Point mutations in a nanobody designed against a CarD family transcriptional regulator

The target is a CarD family transcriptional regulator, with the sequence: MSKAKKPDFRPNEFVVYPAHGVGQIVRIEKQEIAGLELELFVISFEKDKMTLRVPTDKAVVVGMRPLSSPDVVSKAMATLKGKARVKKAMWSRRAQEYEQKINSGDLIAIAEVVRDLHRADDQREQSYSERQLYEQALERLTREIGAISGEDEASAQAQIDSVLTSRKPAAA

The starting nanobody has the sequence: QVQLVESGGGLVQVGGSLRLSCVVSGSVSGLAFVGWYRQAPGKRREMVADILLGDRKKYAGSVKGRFTISRDNAKKTSYLQMNNVKPEDTGVYYCRLLYRGQYWGQGTQVTVSS

Structure prediction before any mutation:
């Protein structure tokens, strides 16, 4: 039986926390609670101006992960280039699905939201709720790509925009 | 810790071919954003080929159709295949990686002789 490689979470590394997106481990703290020593990742989320303390033995269980590998990034970009797949369900149900994908921490799922909502801007008006979800998904994608490359957010956004503009609309 | 080592440079005749390699070592999961740059004597370092997000490849106009960039993420290696080389291709070729910052190799000399 094969075992998956455990993530090596170290101080100053960037990580993804499902509901919050990209954060940075600032330090590892030790605290004593009820006679037990507890080891915690202290994670800073710059956009939310929030700090989260996560027990090191619970990080994987809560869905915390390292930045995506090149193979996962390639799959996410291939997803972005694909044809939009907008379900015929009512907006309220589609919006719930989009929110679940954005907060999943799954780069492929987030790319699907960006793919599906981007085309709507070119062909029909987006409501404010559609635009908000699109921007949330795009921000999650942009921040992870920027963390991987080390480029600033504007440069990472430009790279993602280049991928989006490289896909062709459905032929008329 | 992240180190880039170029190899494969040397003397090549006009019209000939040469393949450059860049091996990346250290704590790197792969080469999502890797490129090749060059610096000719008396000139600024310029982009030759880049692998952009989405595996899109960008080339300087002067090398389009002649040079091909590729990578092997399992080997942490990028390649620059140089075909139909011209005298203006002479220079020091640098590998560049974007991985939580920008990293450069020390460069490999390519000299195109007539």
């Amino acid at each position: 039986m094969s075992k998956a490689k455990k993530p090596d979470f170290r101080p100053n590394e960037f990580v993804v926390y499902p509901a919050h997106g990209v954060g940075q481990i600032v330090r590892i703290e030790k605290q004593e609670i009820a006679g037990l020593e507890l080891e915690l990742f202290v994670i800073s989320f710059e956009k939310d101006k929030m700090t989260l303390r996560v027990p090191t033995d619970k990080a994987v269980v809560v869905g915390m992960r390292p930045l995506s590998s090149p193979d996962v990034v390639s799959k996410a970009m291939a997803t972005l280039k694909g044809k939009a797949r907008v379900k015929k369900a009512m907006w309220s149900r589609r919006a719930q699905e989009y929110e679940q994908k954005i907060n999943s921490g799954d780069l492929i799922a987030i790319a699907e939201v960006v793919r599906d909502l981007h085309r709507a801007d070119d062909q029909r008006e987006q409501s404010y709720s559609e635009r908000q979800l699109y921007e949330q998904a795009l921000e999650r994608l942009t921040r992870e790509i920027g963390a991987i490359s080390g480029e600033d957010e504007a440069s990472a956004q430009a790279q993602i925009d280049s991928v989006l503009t490289s896909r062709k609309p459905a032929a008329a | 810790q992240v180190q880039l080592v170029e190899s494969g440079g040397g003397l090549v005749q006009v019209g000939g071919s040469l393949r450059l390699s860049c091996v990346v070592s250290g704590s790197v999961s792969g080469l999502a954003f890797v490129g090749w740059y060059r610096q000719a004597p008396g000139k600024r370092r310029e982009m030759v080929a880049d692998i952009l997000l989405g595996d899109r490849k960008k080339y300087a106009g002067s090398v389009k159709g002649r040079f091909t960039i590729s990578r092997d993420n399992a080997k942490k290696t990028s390649y620059l295949q140089m075909n139909n080389v011209k005298p203006e291709d002479t220079g020091v070729y640098y590998c560049r990686l974007l991985y939580r910052g920008q990293y450069w190799g020390q460069g490999t000399q390519v000299t195109v002789s007539s």

All structures and binding changes described here are computational predictions, not laboratory measurements.

Round 1 makes G101→L in the binder's CDR3: predicted binding deteriorates sharply versus the starting design. G101 forms a backbone-to-backbone hydrogen bond with target S149, whereas the leucine variant cannot be placed reliably on the target. This close backbone approach may depend on the small size or flexibility of glycine. The starting sequence remains the working design.

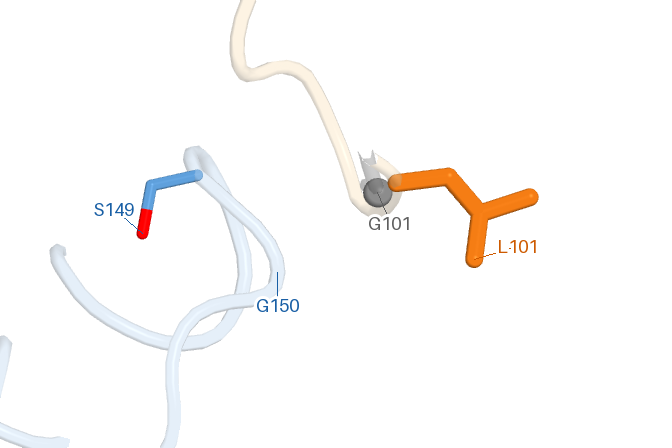
G101→L near target S149 and G150, with the variant laid onto the earlier pose, the old side chain in gray, the new one in orange and target residues in blue. These views use one predicted model apiece and draw its polar contacts as dashes; a bond that most other predictions lack is treated as absent in the text.

In round 2 the mutation is R56→I in CDR2, and it is predicted to stabilize binding. R56 only grazes target S162 and S166, while isoleucine rests against S162 and V163 on a target helix, and binder L52 gains a contact with target Q159. A compact hydrophobic side chain probably suits the valine surface better than a flexible, charged one. I56 is carried forward.

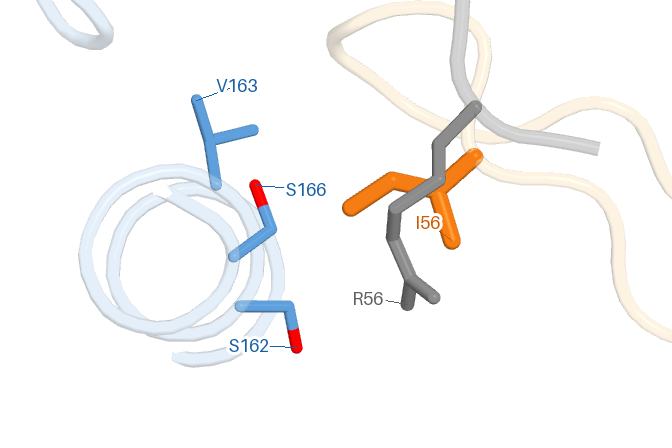
R56→I with target S162, V163 and S166.

Engineered into the working design in round 3, the CDR2 mutation L53→V greatly loosens predicted binding. L53 nestles among target M77, I145, Q159, I160 and V163, and its backbone hydrogen-bonds to Q159. Valine keeps that bond but loses target I160 and V163, which suggests that it is too short to span this largely hydrophobic patch. Leucine stays.

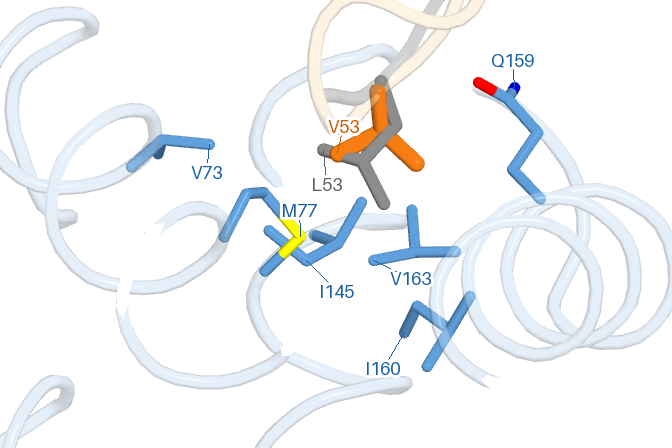
L53→V with target V73, M77, I145, Q159, I160 and V163.

In round 4, the prediction is that L53→I weakens binding severely. Isoleucine keeps the backbone hydrogen bond and picks up target V73, but it too gives up target I160 and V163. Because leucine and isoleucine are isomers, shape is the likely cause: branching next to the backbone puts the same bulk in a different place. The mutation is dropped.

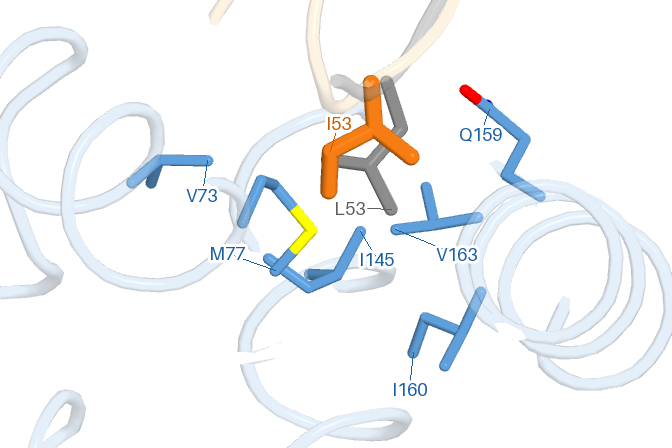
L53→I with target V73, M77, I145, Q159, I160 and V163.

Round 5, L53→M, is a large predicted regression from the working design. The leucine contacts around target M77 and I145 give way to an uncertain binding mode. Methionine is long and nonpolar but unbranched and more flexible, so length and hydrophobicity alone appear insufficient. Leucine is retained.

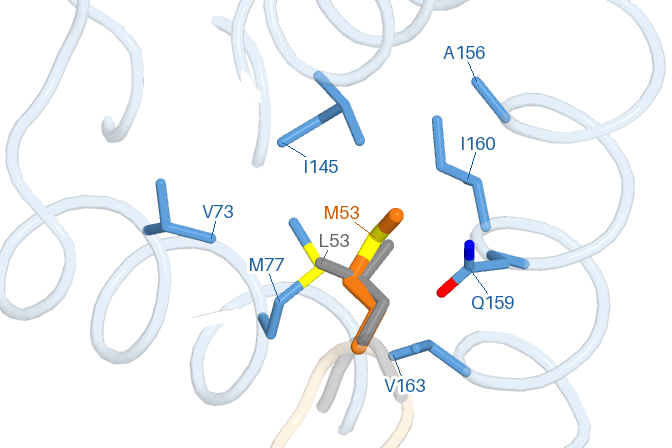
L53→M with target V73, M77, I145, A156, Q159, I160 and V163.

Round 6 makes I56→V: modelled binding deteriorates steeply versus the working design. I56 lies against target S162 and V163, but valine, one carbon smaller, holds no lasting contact with the target. The extra reach of isoleucine seems necessary to meet this helix, and I56 stays.

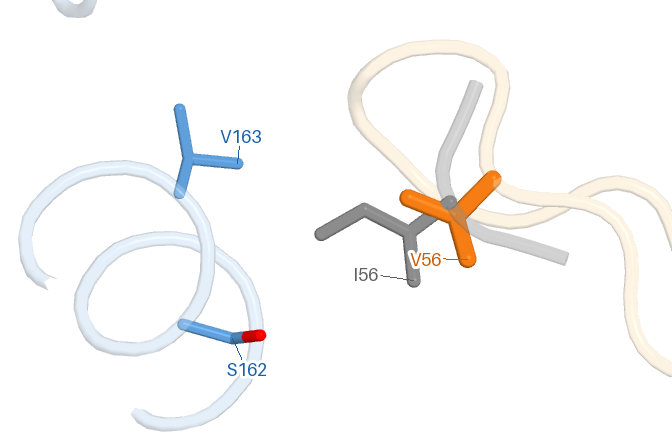
I56→V with target S162 and V163.

In round 7 the mutation is G54→A in CDR2, and the computed effect on binding is strongly destabilizing. The G54 backbone hydrogen-bonds to target K81, and alanine trades that bond for contacts with target M77 and V163. The added methyl group may shift the loop beside binder L53, at a cost that the new packing does not repay. Glycine is kept.

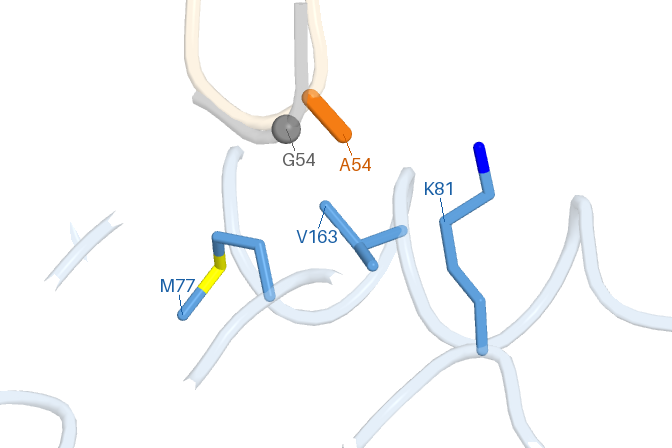
G54→A with target M77, K81 and V163.

Introduced in round 8, L53→D loosens predicted binding drastically. With leucine gone from the patch around target M77, I145 and I160, no dependable arrangement of the complex emerges. Burying a carboxylate among nonpolar side chains is costly, which plausibly explains the loss. The working design is unchanged.

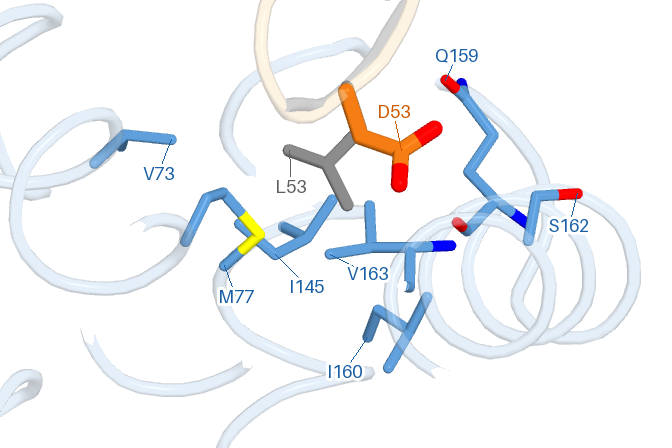
L53→D laid onto the earlier pose, with target V73, M77, I145, Q159, I160, S162 and V163.

In round 9, L98→D in CDR3 is expected to weaken binding greatly. L98 leans on target S149 and E151, whereas the position of the aspartate variant on the target is uncertain. Aspartate removes nonpolar surface and would put a negative charge beside target E151, and either effect could be responsible. L98 remains.

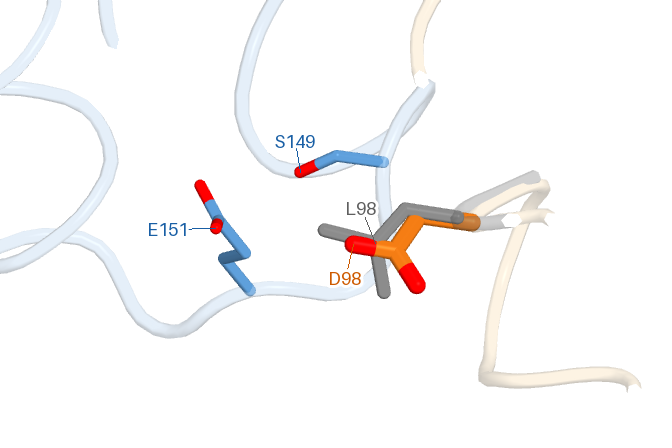
L98→D with target S149 and E151.

Round 10, F33→Y in CDR1, is a predicted regression from the working design. Both rings contact target S149 and Q159, but in the tyrosine variant binder L52 loses its contact with Q159. Accommodating the hydroxyl group may disturb the neighboring packing. Phenylalanine is kept.

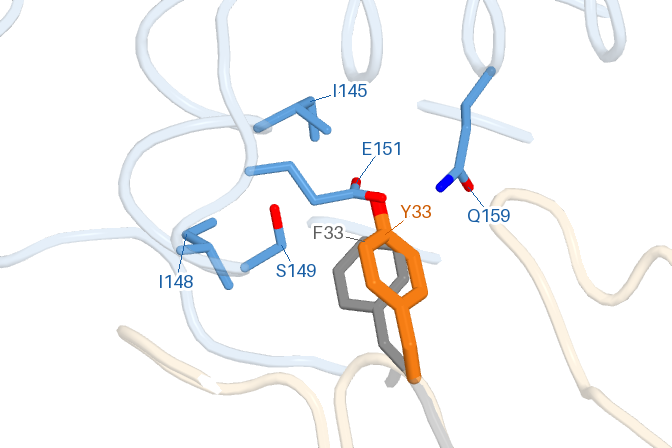
F33→Y with target I145, I148, S149, E151 and Q159.

Round 11 makes G30→I in CDR1: computed binding deteriorates versus the working design. Glycine lightly brushes target P70, and isoleucine, despite its size, finds no persistent partner. So small a change in contacts explains little, although the loop may need the conformational freedom of glycine. G30 stays.

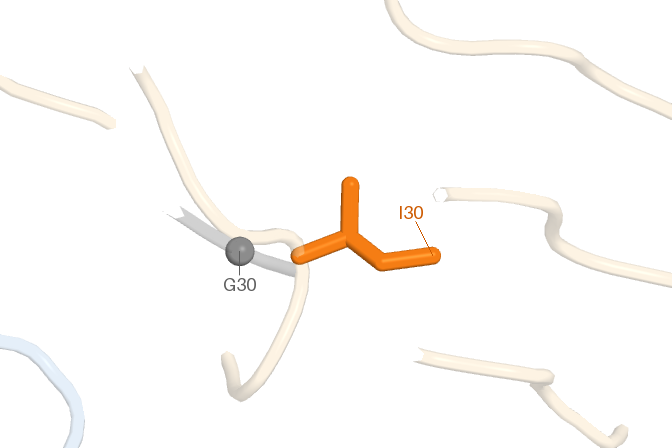
G30→I with the old binder laid onto the new pose and no target residue close enough to be drawn.

In round 12 the mutation is S29→D in CDR1, and it is modelled as stabilizing for binding. Serine only skims target S69 and P70, while aspartate settles against P70 at the start of a helix. Closer packing is a plausible cause. A negative charge can also suit the amino end of a helix, although the contacts do not establish that here. D29 joins the working design.

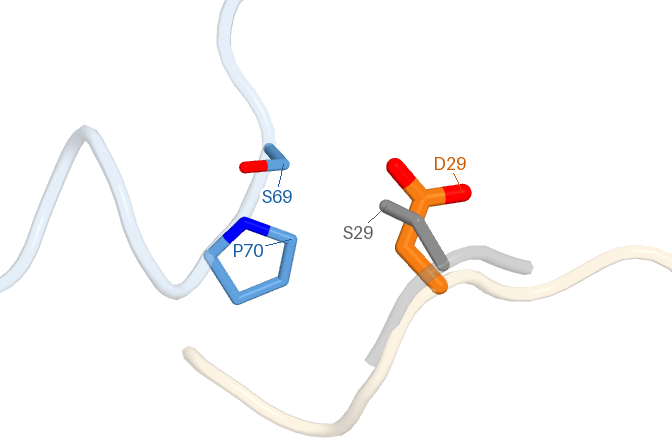
S29→D with target S69 and P70.

Built into the updated working design in round 13, L53→P severely loosens predicted binding. The variant has no trustworthy placement on the target. Proline lacks the reach of leucine toward target I160 and V163, and its ring may also distort the backbone that hydrogen-bonds to target Q159. The mutation is discarded.

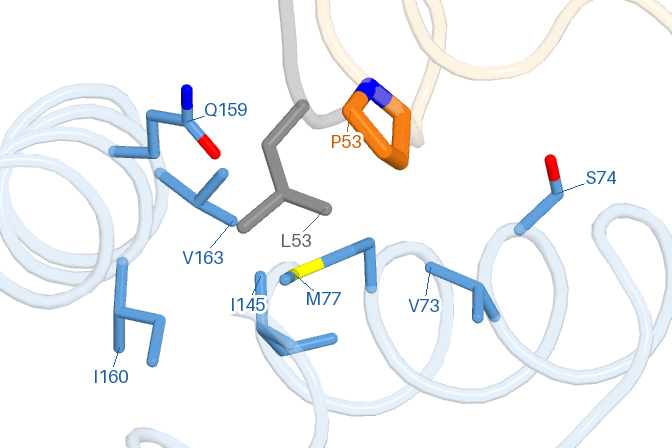
L53→P with target V73, S74, M77, I145, Q159, I160 and V163.

Round 14 repeats I56→V, now alongside binder D29, and the prediction is that it weakens binding. Valine again fails to maintain the isoleucine contacts with target S162 and V163. The loss is smaller than in round 6 but points to the same need for reach, and I56 is retained.

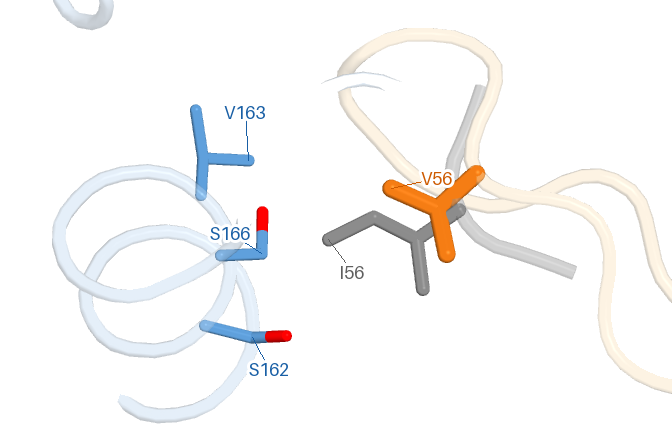
I56→V with target S162, V163 and S166.

Round 15, A32→L in CDR1, is a predicted improvement on the working design. Alanine has no consistent contact with the target, whereas leucine extends to target P70 and V73. These nonpolar residues lie about one helical turn apart, and the longer side chain probably covers surface that alanine leaves open. L32 is carried forward.

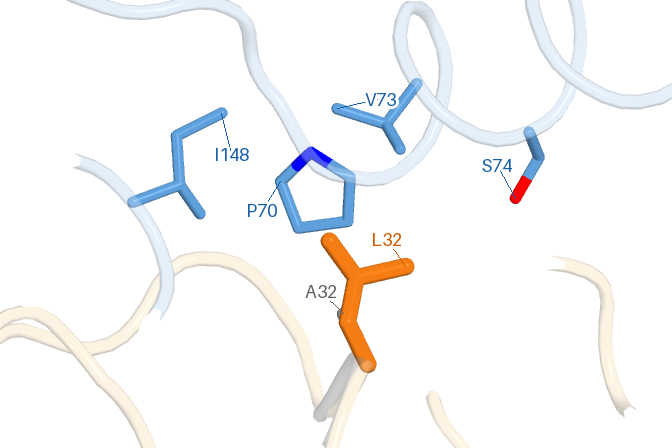
A32→L with target P70, V73, S74 and I148.

Round 16 makes L53→N: predicted binding deteriorates sharply versus the working design. The well-defined fit of leucine against target M77, I145 and I160 gives way to an unresolved binding mode. Asparagine branches at the same point as leucine, but its polar amide is presumably a poor match for these side chains. Leucine stays.

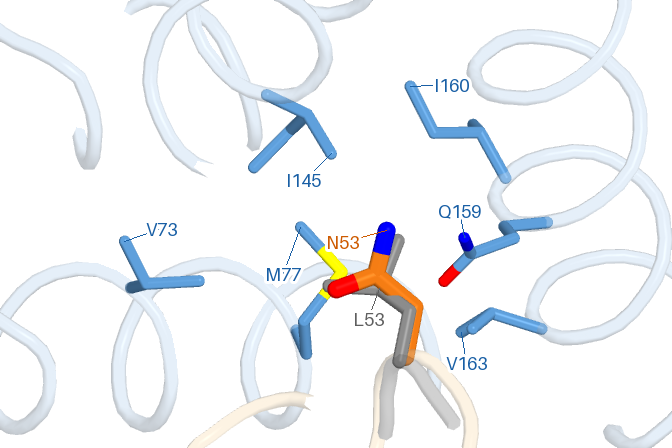
L53→N with target V73, M77, I145, Q159, I160 and V163.

In round 17 the mutation is Y99→F in CDR3, and the computed effect on binding is about neutral. Either ring makes only glancing contact with target I148 and S149, so the hydroxyl group appears to matter little at the interface. The working design keeps Y99.

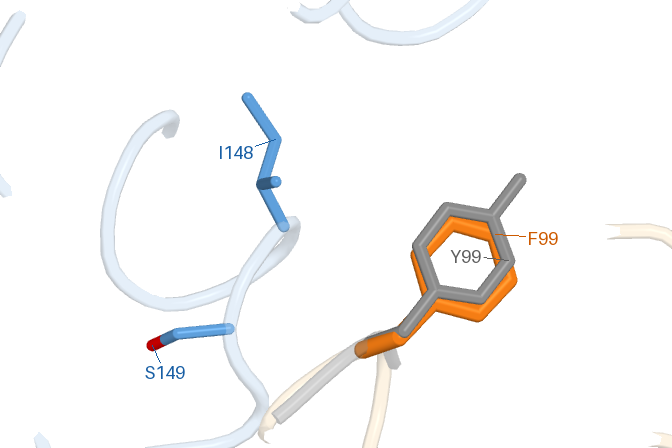
Y99→F with target I148 and S149.

Engineered into the working design in round 18, G30→W loosens modelled binding. Where glycine only brushes target P70, tryptophan presses against both P70 and I148, but binder D29 loses its own contact with P70. Competition for that surface may contribute. Since isoleucine also lowers predicted binding here, a preference of the loop for glycine would fit both results. G30 is kept.

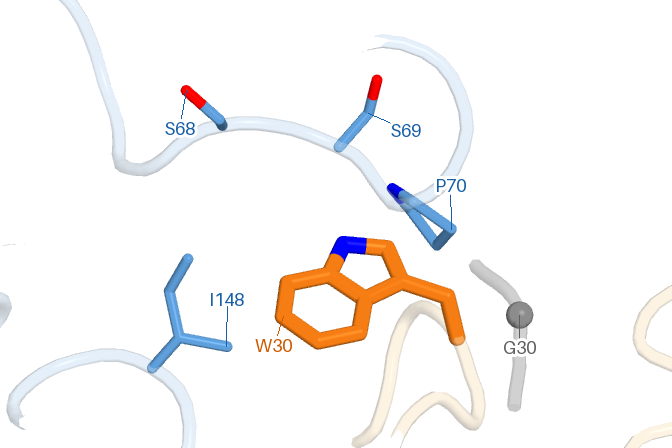
G30→W with target S68, S69, P70 and I148.

The best design overall combines R56→I, S29→D and A32→L. Its interface is modelled with confidence, and it is predicted to bind far better than the starting nanobody.

Its sequence is: QVQLVESGGGLVQVGGSLRLSCVVSGSVDGLLFVGWYRQAPGKRREMVADILLGDIKKYAGSVKGRFTISRDNAKKTSYLQMNNVKPEDTGVYYCRLLYRGQYWGQGTQVTVSS

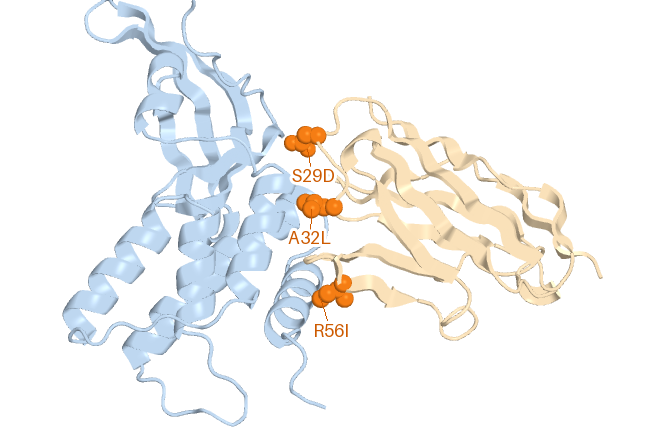
The whole final complex, with the target in pale blue, the binder in pale orange and the changed side chains D29, L32 and I56 as orange spheres.

Against this target, the predictions favor a closely fitted hydrophobic CDR2. Binder position 53 calls for leucine, which fills the patch formed by target M77, I145, Q159, I160 and V163. Every replacement tried there, even a similar nonpolar one, is predicted to bind far worse. Glycine is favored at binder position 54, where the backbone bonds to target K81, and isoleucine at position 56, where it reaches target S162 and V163.

In CDR1, the predictions favor aspartate at position 29 against target P70, leucine at 32 against target P70 and V73, and phenylalanine over tyrosine at 33. In CDR3, they favor nonpolar L98 beside target S149 and E151, and glycine at 101 for its backbone bond to target S149. Binder R100, which is not varied, contacts target L67 and bonds through its backbone to target I148, while binder position 99 accepts either tyrosine or phenylalanine. The predictions argue against reshaping binder L53, shortening I56, placing aspartate at 53 or 98, and adding side chains at G30, G54 or G101, even where the added bulk makes new contacts.